# Editing a minibinder against a calcineurin-like phosphoesterase domain-containing protein

Target sequence: MKVCFWSDLHLGHANITKFRPIFSTMEEHDEFIMDTITSMKDKRTVFYILGDAFVSRNGLEKFEKLFSNVRTTLVLGNHDLEREGLSFKDLVGIVDNVQSLVKYKNFWLSHAPVHPGELRGKKNLHGHTHFELMGDPRYINVCVEYAKSPVRLEDIMSGKYTSQDKTSWMLNV

Starting binder, 77 residues: MKEGRFKLEIKINREAIRIFYYYLWYKREKAKKNGNSPEDKLEYERSRRELKEWRETLERVLEESEEWIREERRKRR

Here is the predicted structure of the unmutated complex.
């Protein structure tokens, strides 16, 4: 079983190139996300998507194509289901779990960073902050801005993946 | 083939809103330490809007999920 984390995919976000200028168009951005996920997933892959996965009905269609056939938990972000008449019912048949905060092994999984006093000895995998790091090794930013692909649990556990003290791959041009 | 599609687990907790309240407080404290620059003020205001969006999303999804559960119970008959 392969457990993977990614956050803030922003599928179908018309203005995404203003925030991720390495991409020339929304479609180039979305194809990068879709190709990356498609290249690595198999029947034994489990995804945790930590919110802001799609921002339009077009984005939801891409999300469905990616995740309807693989075990997926969506941790809600502030833009999920926000626009275009999207609702909770649109997630039925696509994801296996919809949650707001997840306790997974020695980690909190949340869309945004959890208060340090709430960590209770755990680390926090989070999204939302994009290019911003919390400056504390207990917080692991898994936004697309820092993770060029879904982050494997084993790479977090071994220390191969860390967002601490790293420059975003999107800024290394 | 047919069993994984009708199983959807839902766990939505209003306490998750507190996570965004802490992040908003964090952004405000950061702005104070940086002398309340115009850029920091804009970042704080953006974070305020994001907290509002999160609250609205969570509240709406809670209502919609409860409605969906009720509809699924009717289908059992």
């Amino acid at each position: 079983m392969k457990v993977c984390f990614w956050s803030d995919l922003h599928l179908g976000h018309a203005n995404i190139t203003k925030f991720r200028p390495i991409f020339s168009t929304m479609e180039e951005h979305d194809e990068f996300i879709m190709d990356t996920i498609t290249s690595m997933k198999d029947k034994r892959t489990v995804f945790y998507i930590l919110g802001d996965a799609f921002v339009s009905r077009n984005g939801l269609e891409k999300f469905e194509k990616l995740f309807s056939n693989v075990r997926t938990t969506l941790v809600l972000g502030n833009h999920d289901l926000e626009r275009e008449g999207l609702s909770f019912k649109d997630l039925v048949g696509i994801v296996d779990n919809v949650q707001s905060l997840v306790k997974y092994k020695n980690f909190w999984l949340s869309h945004a960073p959890v208060h340090p006093g709430e960590l209770r000895g755990k680390k926090n995998l989070h999204g939302h902050t994009h290019f911003e790091l919390m400056g504390d090794p207990r917080y692991i930013n898994v936004c697309v801005e820092y993770a060029k692909s879904p982050v494997r649990l084993e790479d977090i556990m071994s220390g191969k993946y860390t967002s601490q003290d790293k420059t975003s791959w999107m800024l290394n041009v | 083939m047919k069993e994984g599609r009708f199983k959807l687990e839902i766990k939505i907790n209003r306490e998750a809103i507190r996570i965004f309240y802490y992040y908003l407080w964090y952004k405000r404290e950061k702005a104070k330490k940086n002398g309340n620059s115009p850029e920091d003020k804009l970042e704080y205001e953006r974070s305020r809007r994001e907290l509002k969006e999160w609250r609205e999303t969570l509240e709406r999804v809670l209502e919609e999920s409860e409605e969906w559960i009720r509809e699924e119970r009717r289908k059992r008959r």

The binder's strand pairs backbone to backbone with target Asp96, Val98 and Ser100. Its first helix lies across target His111 to Pro116 and reaches His128, Glu132 and Met134, while its second covers target Leu76 to Asn78 and Phe88. All structures and outcomes here are model predictions, untested by experiment.

Edits always refer to binder residues. Each mutant is built on and compared with the template, the best design so far, beginning with the starting binder.

## 1. Lys7Glu + Phe20Trp + Glu67Asp

Computed binding stays about level. Trp20 rests against target His111, Ala112 and His128 as Phe20 does, suggesting room for a larger aromatic ring. Positions 7 and 67 have little or no target contact in either form.

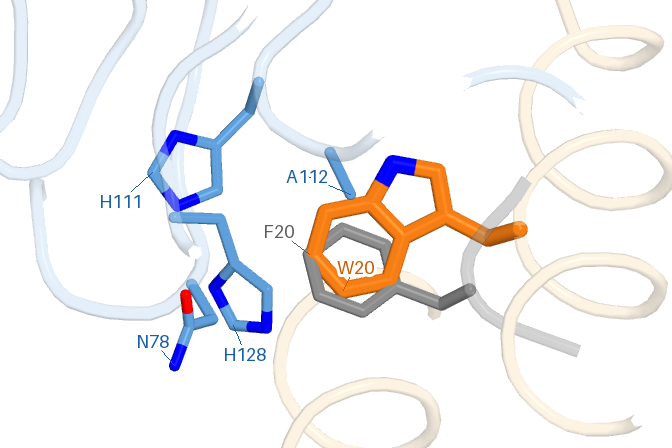
Phe20Trp near target His111, Ala112 and His128, with the old side chain gray, the new one orange and target residues blue. In every panel, a dashed line is a polar contact in that particular model; a bond that most other predictions lack is treated as absent in the text.

## 2. Glu9Gln + Tyr23Glu

This mutant underperforms in silico. Gln9 preserves the strand pairing. Tyr23 lies against target Pro113, His128 and Thr129 and hydrogen-bonds to Glu132, whereas Glu23 holds only His128. Binder Tyr26 also leaves target Met134, and binder Lys30 loses its salt bridge to target Glu132. Swapping a ring for an acid near that glutamate is the likelier cause.

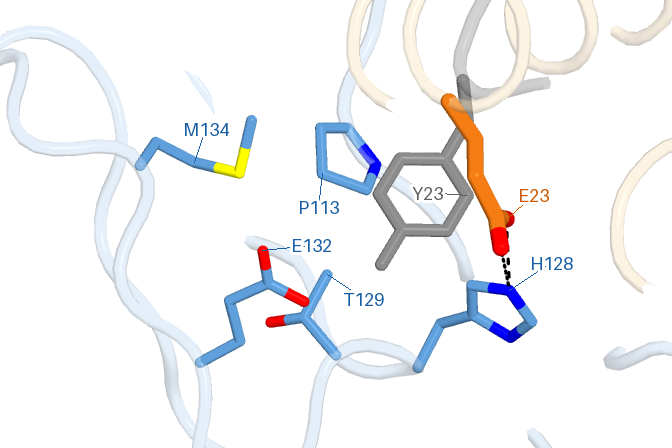
Tyr23Glu beside target Pro113, His128, Thr129 and Glu132.

## 3. Lys7Phe + Tyr22Phe + Glu64Gln

Predicted binding hardly moves. On the first helix, Phe22 keeps target His115 but trades Val114 and Pro116 for Glu118. On the second, Gln64 stays against target Phe88, adding a hydrogen bond to its backbone and contact with Ser87. Phe7, like the lysine, only grazes target Asp96.

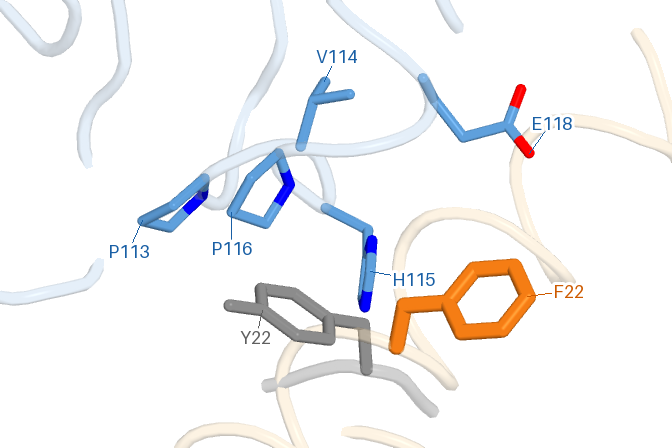
Tyr22Phe with target Val114, His115, Pro116 and Glu118.

## 4. Lys11Glu + Tyr23Arg + Ser65Lys

Computed binding goes down. The mutant cannot be placed reliably on the target, so its contacts are unknown. The edits disturb three areas at once: the strand at target Gln99, the ring against target Pro113 and His128, and the small residue facing target Phe88. Any of them could be responsible.

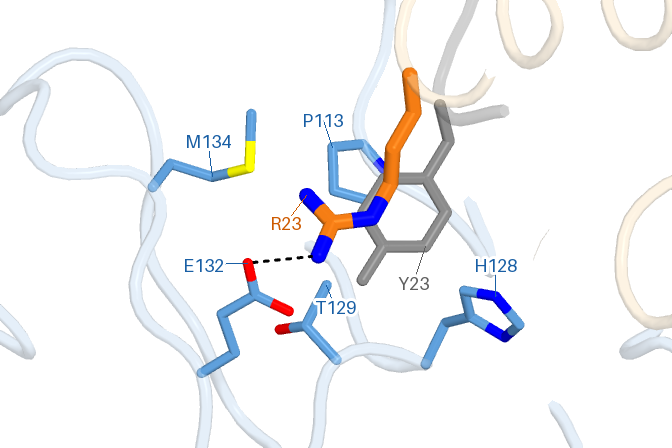
Tyr23Arg with target Pro113, His128, Thr129 and Glu132.

## 5. Ile19Trp + Thr57Gln + Leu58Asn

The mutant ties roughly with the template in silico. Trp19 keeps target Leu101 and Val114, leaves Ala112, reaches Trp108 and hydrogen-bonds to Glu118, which loses its salt bridge to binder Arg18. Gln57 adds hydrogen bonds to the backbone of target Gly77 and Leu81, while position 58 remains peripheral. Gains and losses may cancel.

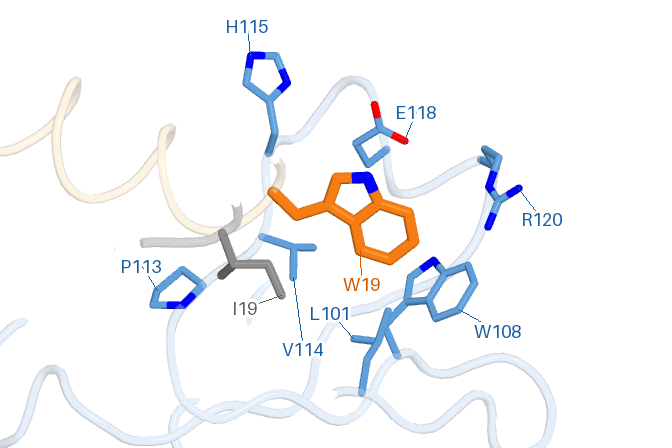
Ile19Trp among target Leu101, Trp108, Val114 and Glu118.

## 6. Ile12Met + Lys30Met

These edits are predicted to weaken binding. Met12 extends its contact from target Ser100 to Leu76, Val98 and Gln99. Uncharged Met30, however, gives up the salt bridge to target Glu132 and finds no replacement. That loss plausibly outweighs the added packing, though neither edit is tested alone.

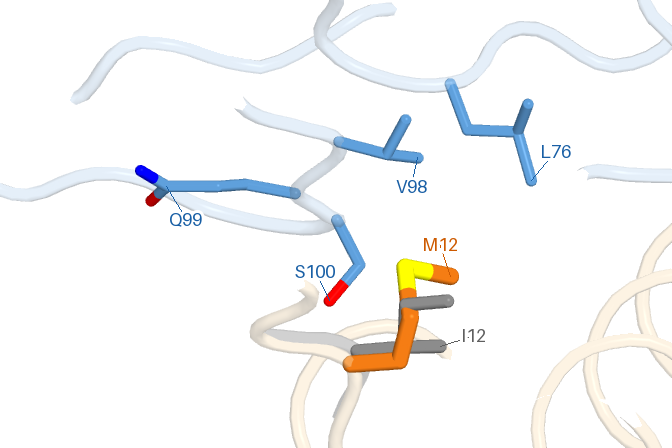
Ile12Met beside target Leu76, Val98, Gln99 and Ser100.

## 7. Tyr23Phe + Glu50Asp + Ser65Tyr

Computed binding is essentially unchanged. Phe23 lacks the hydroxyl that bonds to target Glu132 but still covers Pro113, His128 and Thr129. Set beside the Glu23 and Arg23 mutants, this suggests the ring matters more than the hydrogen bond. Asp50 bonds to target Asn78 instead of His128, and Tyr65 retains contact with target Phe88.

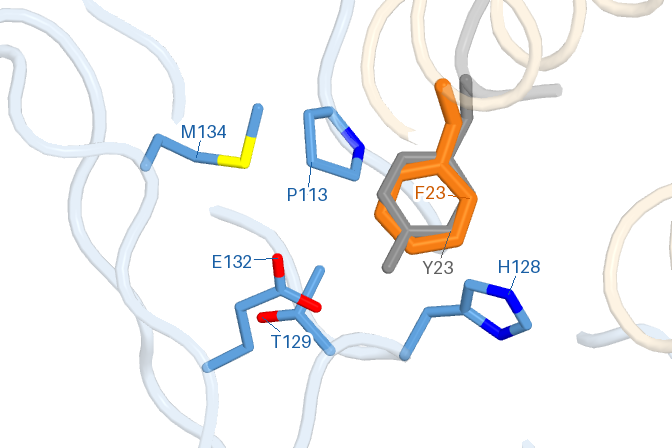
Tyr23Phe with target Pro113, His128, Thr129 and Glu132.

## 8. Glu9Arg + Lys27Glu + Glu50Phe

No clear difference emerges in silico. Arg9 maintains the strand pairing and adds contact with target Asn97. Phe50 exchanges a hydrogen bond to target His128 for packing against it and Asn78, His111 and Ala112. Glu27 turns a salt bridge with target Glu132 into a meeting of like charges, which may offset those gains.

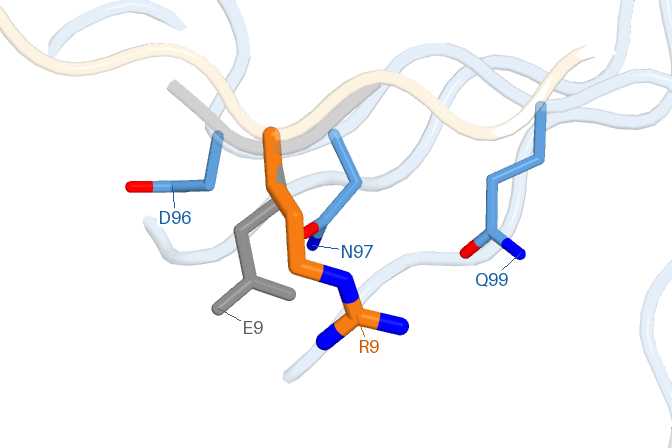
Glu9Arg near target Asp96, Asn97 and Gln99.

## 9. Glu9Lys + Trp25Glu

Computed binding goes up, and this mutant becomes the template. Lys9 keeps the backbone hydrogen bonds to target Asp96 and Val98 and also touches Asn97. A positive charge may suit the neighborhood of that aspartate, but Gln9 and Arg9 make the same contacts in mutants that do not improve. Position 25 has no steady target contact before or after, so the credit cannot be assigned.

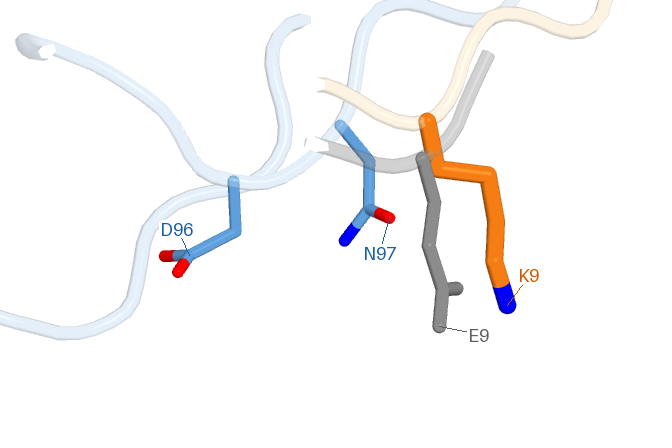
Glu9Lys beside target Asp96 and Asn97.

## 10. Glu3Lys + Glu56Arg + Ser65Ala

The mutant outperforms the template in silico and replaces it, carrying Lys9 and Glu25 along. Lys3 only brushes target Ser68 and Asn69, position 56 stays clear of the target, and Ala65 meets target Phe88 as the serine does. Nearby, binder Glu64 shifts to touch target Ser87 and hydrogen-bond to the Phe88 backbone. The contacts offer no clear explanation, although alanine's preference for helices could contribute.

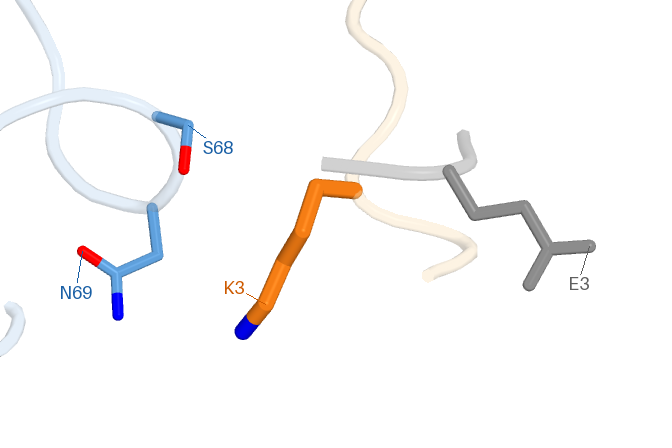
Glu3Lys near target Ser68 and Asn69, with the old binder superimposed on the new pose.

## 11. Ile19Ala + Tyr26Ala

Predicted binding falls sharply. Ala19 still touches target Ala112 and Val114, but with much less hydrophobic surface, and Ala26 no longer reaches target Met134. Binder Tyr23 loses target Pro113, and the salt bridge from binder Lys30 breaks. Trimming both side chains probably loosens the whole first helix.

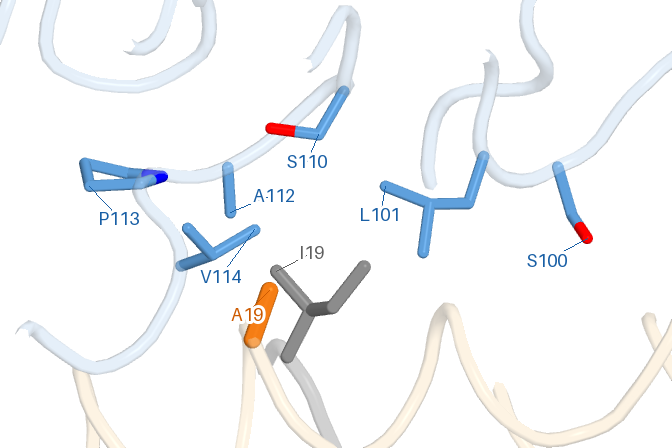
Ile19Ala with target Leu101, Ala112, Pro113 and Val114.

## 12. Ile19Val + Tyr22His + Tyr26Trp

This combination underperforms by a wide margin in silico. The shorter Val19 keeps target Val114 but loses Ala112. His22 adds a hydrogen bond to target Glu118, and Trp26 spreads beyond target Met134 to His115 and Pro116. Meanwhile binder Phe20 loses target Asn78 and His111, so the new contacts may come at the expense of the helix's central fit.

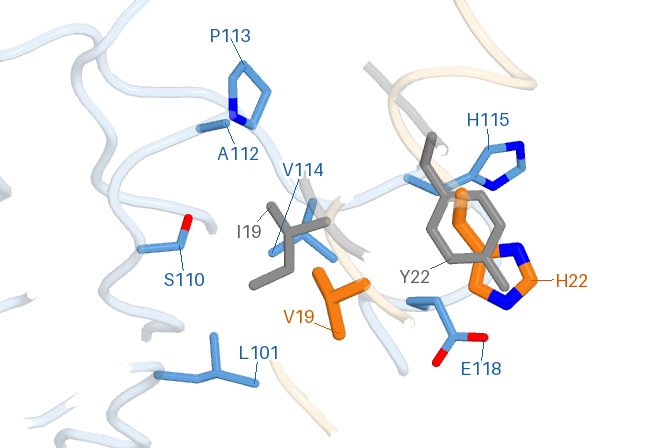
Tyr22His and Ile19Val near target Ala112, Val114, His115 and Glu118.

## 13. Phe20Leu + Leu58Phe

The pair is predicted to weaken binding greatly. Where Phe20 nestles among target Asn78, His111, Ala112 and His128, Leu20 only skims Ala112. Phe58 gains target Leu76 and Ser100, but binder Trp54 loses that same leucine. Since Trp20 is tolerated, this site appears to need a broad, flat ring.

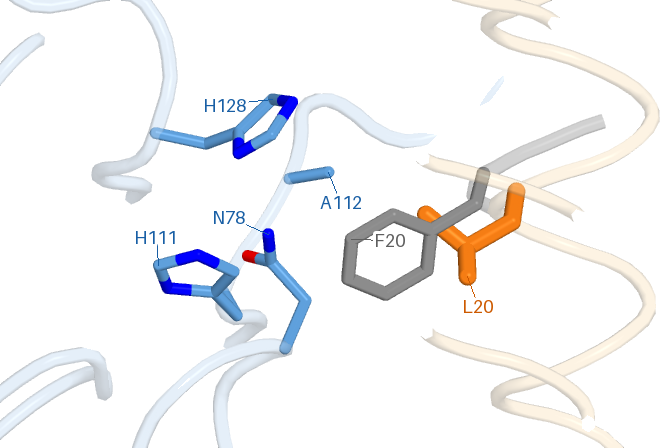
Phe20Leu among target Asn78, His111, Ala112 and His128.

## 14. Glu50Asn + Glu64Arg

Computed binding drops steeply. Asn50 loses the glutamate's faint contacts with target Asn78, His79 and His128. Arg64 abandons target Ser87 and the hydrogen bond to the Phe88 backbone. Earlier mutants tolerate Asp50, Phe50 and Gln64, which points tentatively to the arginine: unlike Glu or Gln, its side chain cannot accept a hydrogen bond.

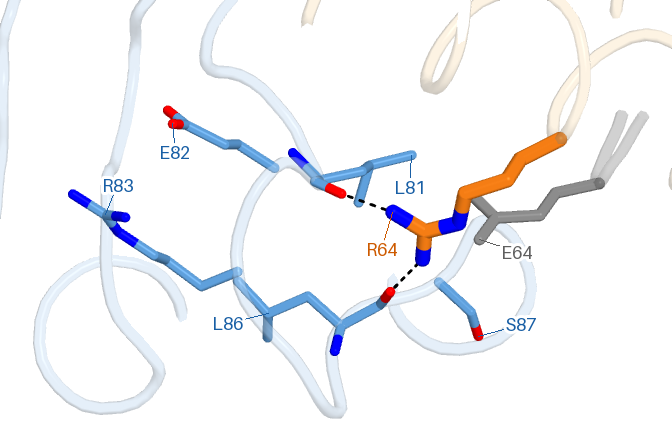
Glu64Arg near target Leu81, Leu86 and Ser87, with the old binder superimposed on the new pose.

## 15. Phe20Leu + Tyr21Ser + Thr57Val

In silico, the mutant falls far below the template. Leu20 again keeps only a glancing contact with target Ala112, and binder Trp54 again loses target Leu76. Binder Glu64 also loses its backbone partner at target Phe88. Positions 21 and 57 contribute little contact in either form. A repeated large drop with different companion edits strengthens the case against Leu20.

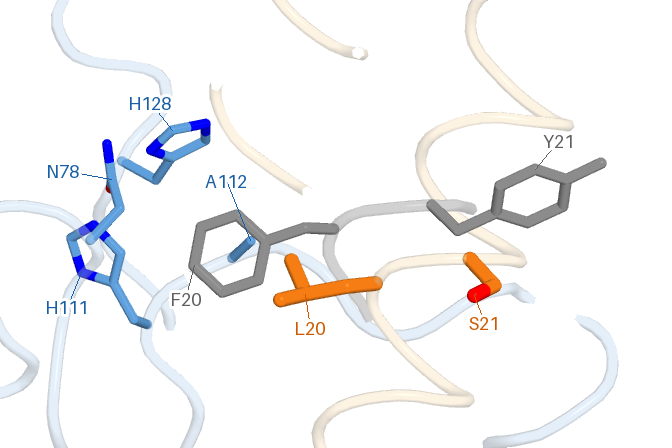
Phe20Leu and Tyr21Ser, shown with target Asn78, His111, Ala112 and His128.

## The resulting design

The best design is mutant 10, carrying Glu3Lys + Glu9Lys + Trp25Glu + Glu56Arg + Ser65Ala. Its interface is modelled with confidence, and its predicted binding is far better than the starting binder's.

Final sequence: MKKGRFKLKIKINREAIRIFYYYLEYKREKAKKNGNSPEDKLEYERSRRELKEWRRTLERVLEEAEEWIREERRKRR

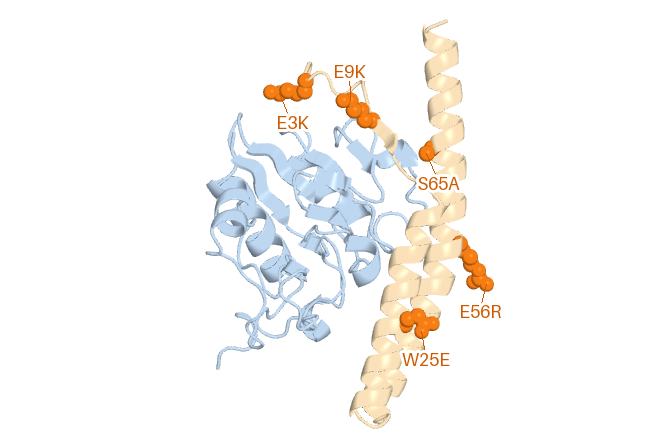
The final complex, with the target pale blue, the binder pale orange and side chains that differ from the start as orange spheres.

## What this target wants

The predictions favor a binder strand, positions 9 to 11, paired with target Asp96 to Ser100 and supported by two helices. The first needs aromatic rings: Phe or Trp at 20 against target His111 and His128, and Tyr or Phe at 23 against target Pro113. They also favor a substantial hydrophobe at 19 for target Val114, Tyr26 for target Met134, and Lys30 for target Glu132. On the second helix, binder Trp54 covers target Leu76 to Asn78, while Glu or Gln at 64 and Trp68 engage target Phe88.

The computed gains come from edits that leave these anchors intact and make the binder more positive overall. Because edits are tested in groups, the cautions are inferences: avoid Leu at 20, charged residues at 23, shrinking 19 or 26, removing the charge at 30, and Arg at 64.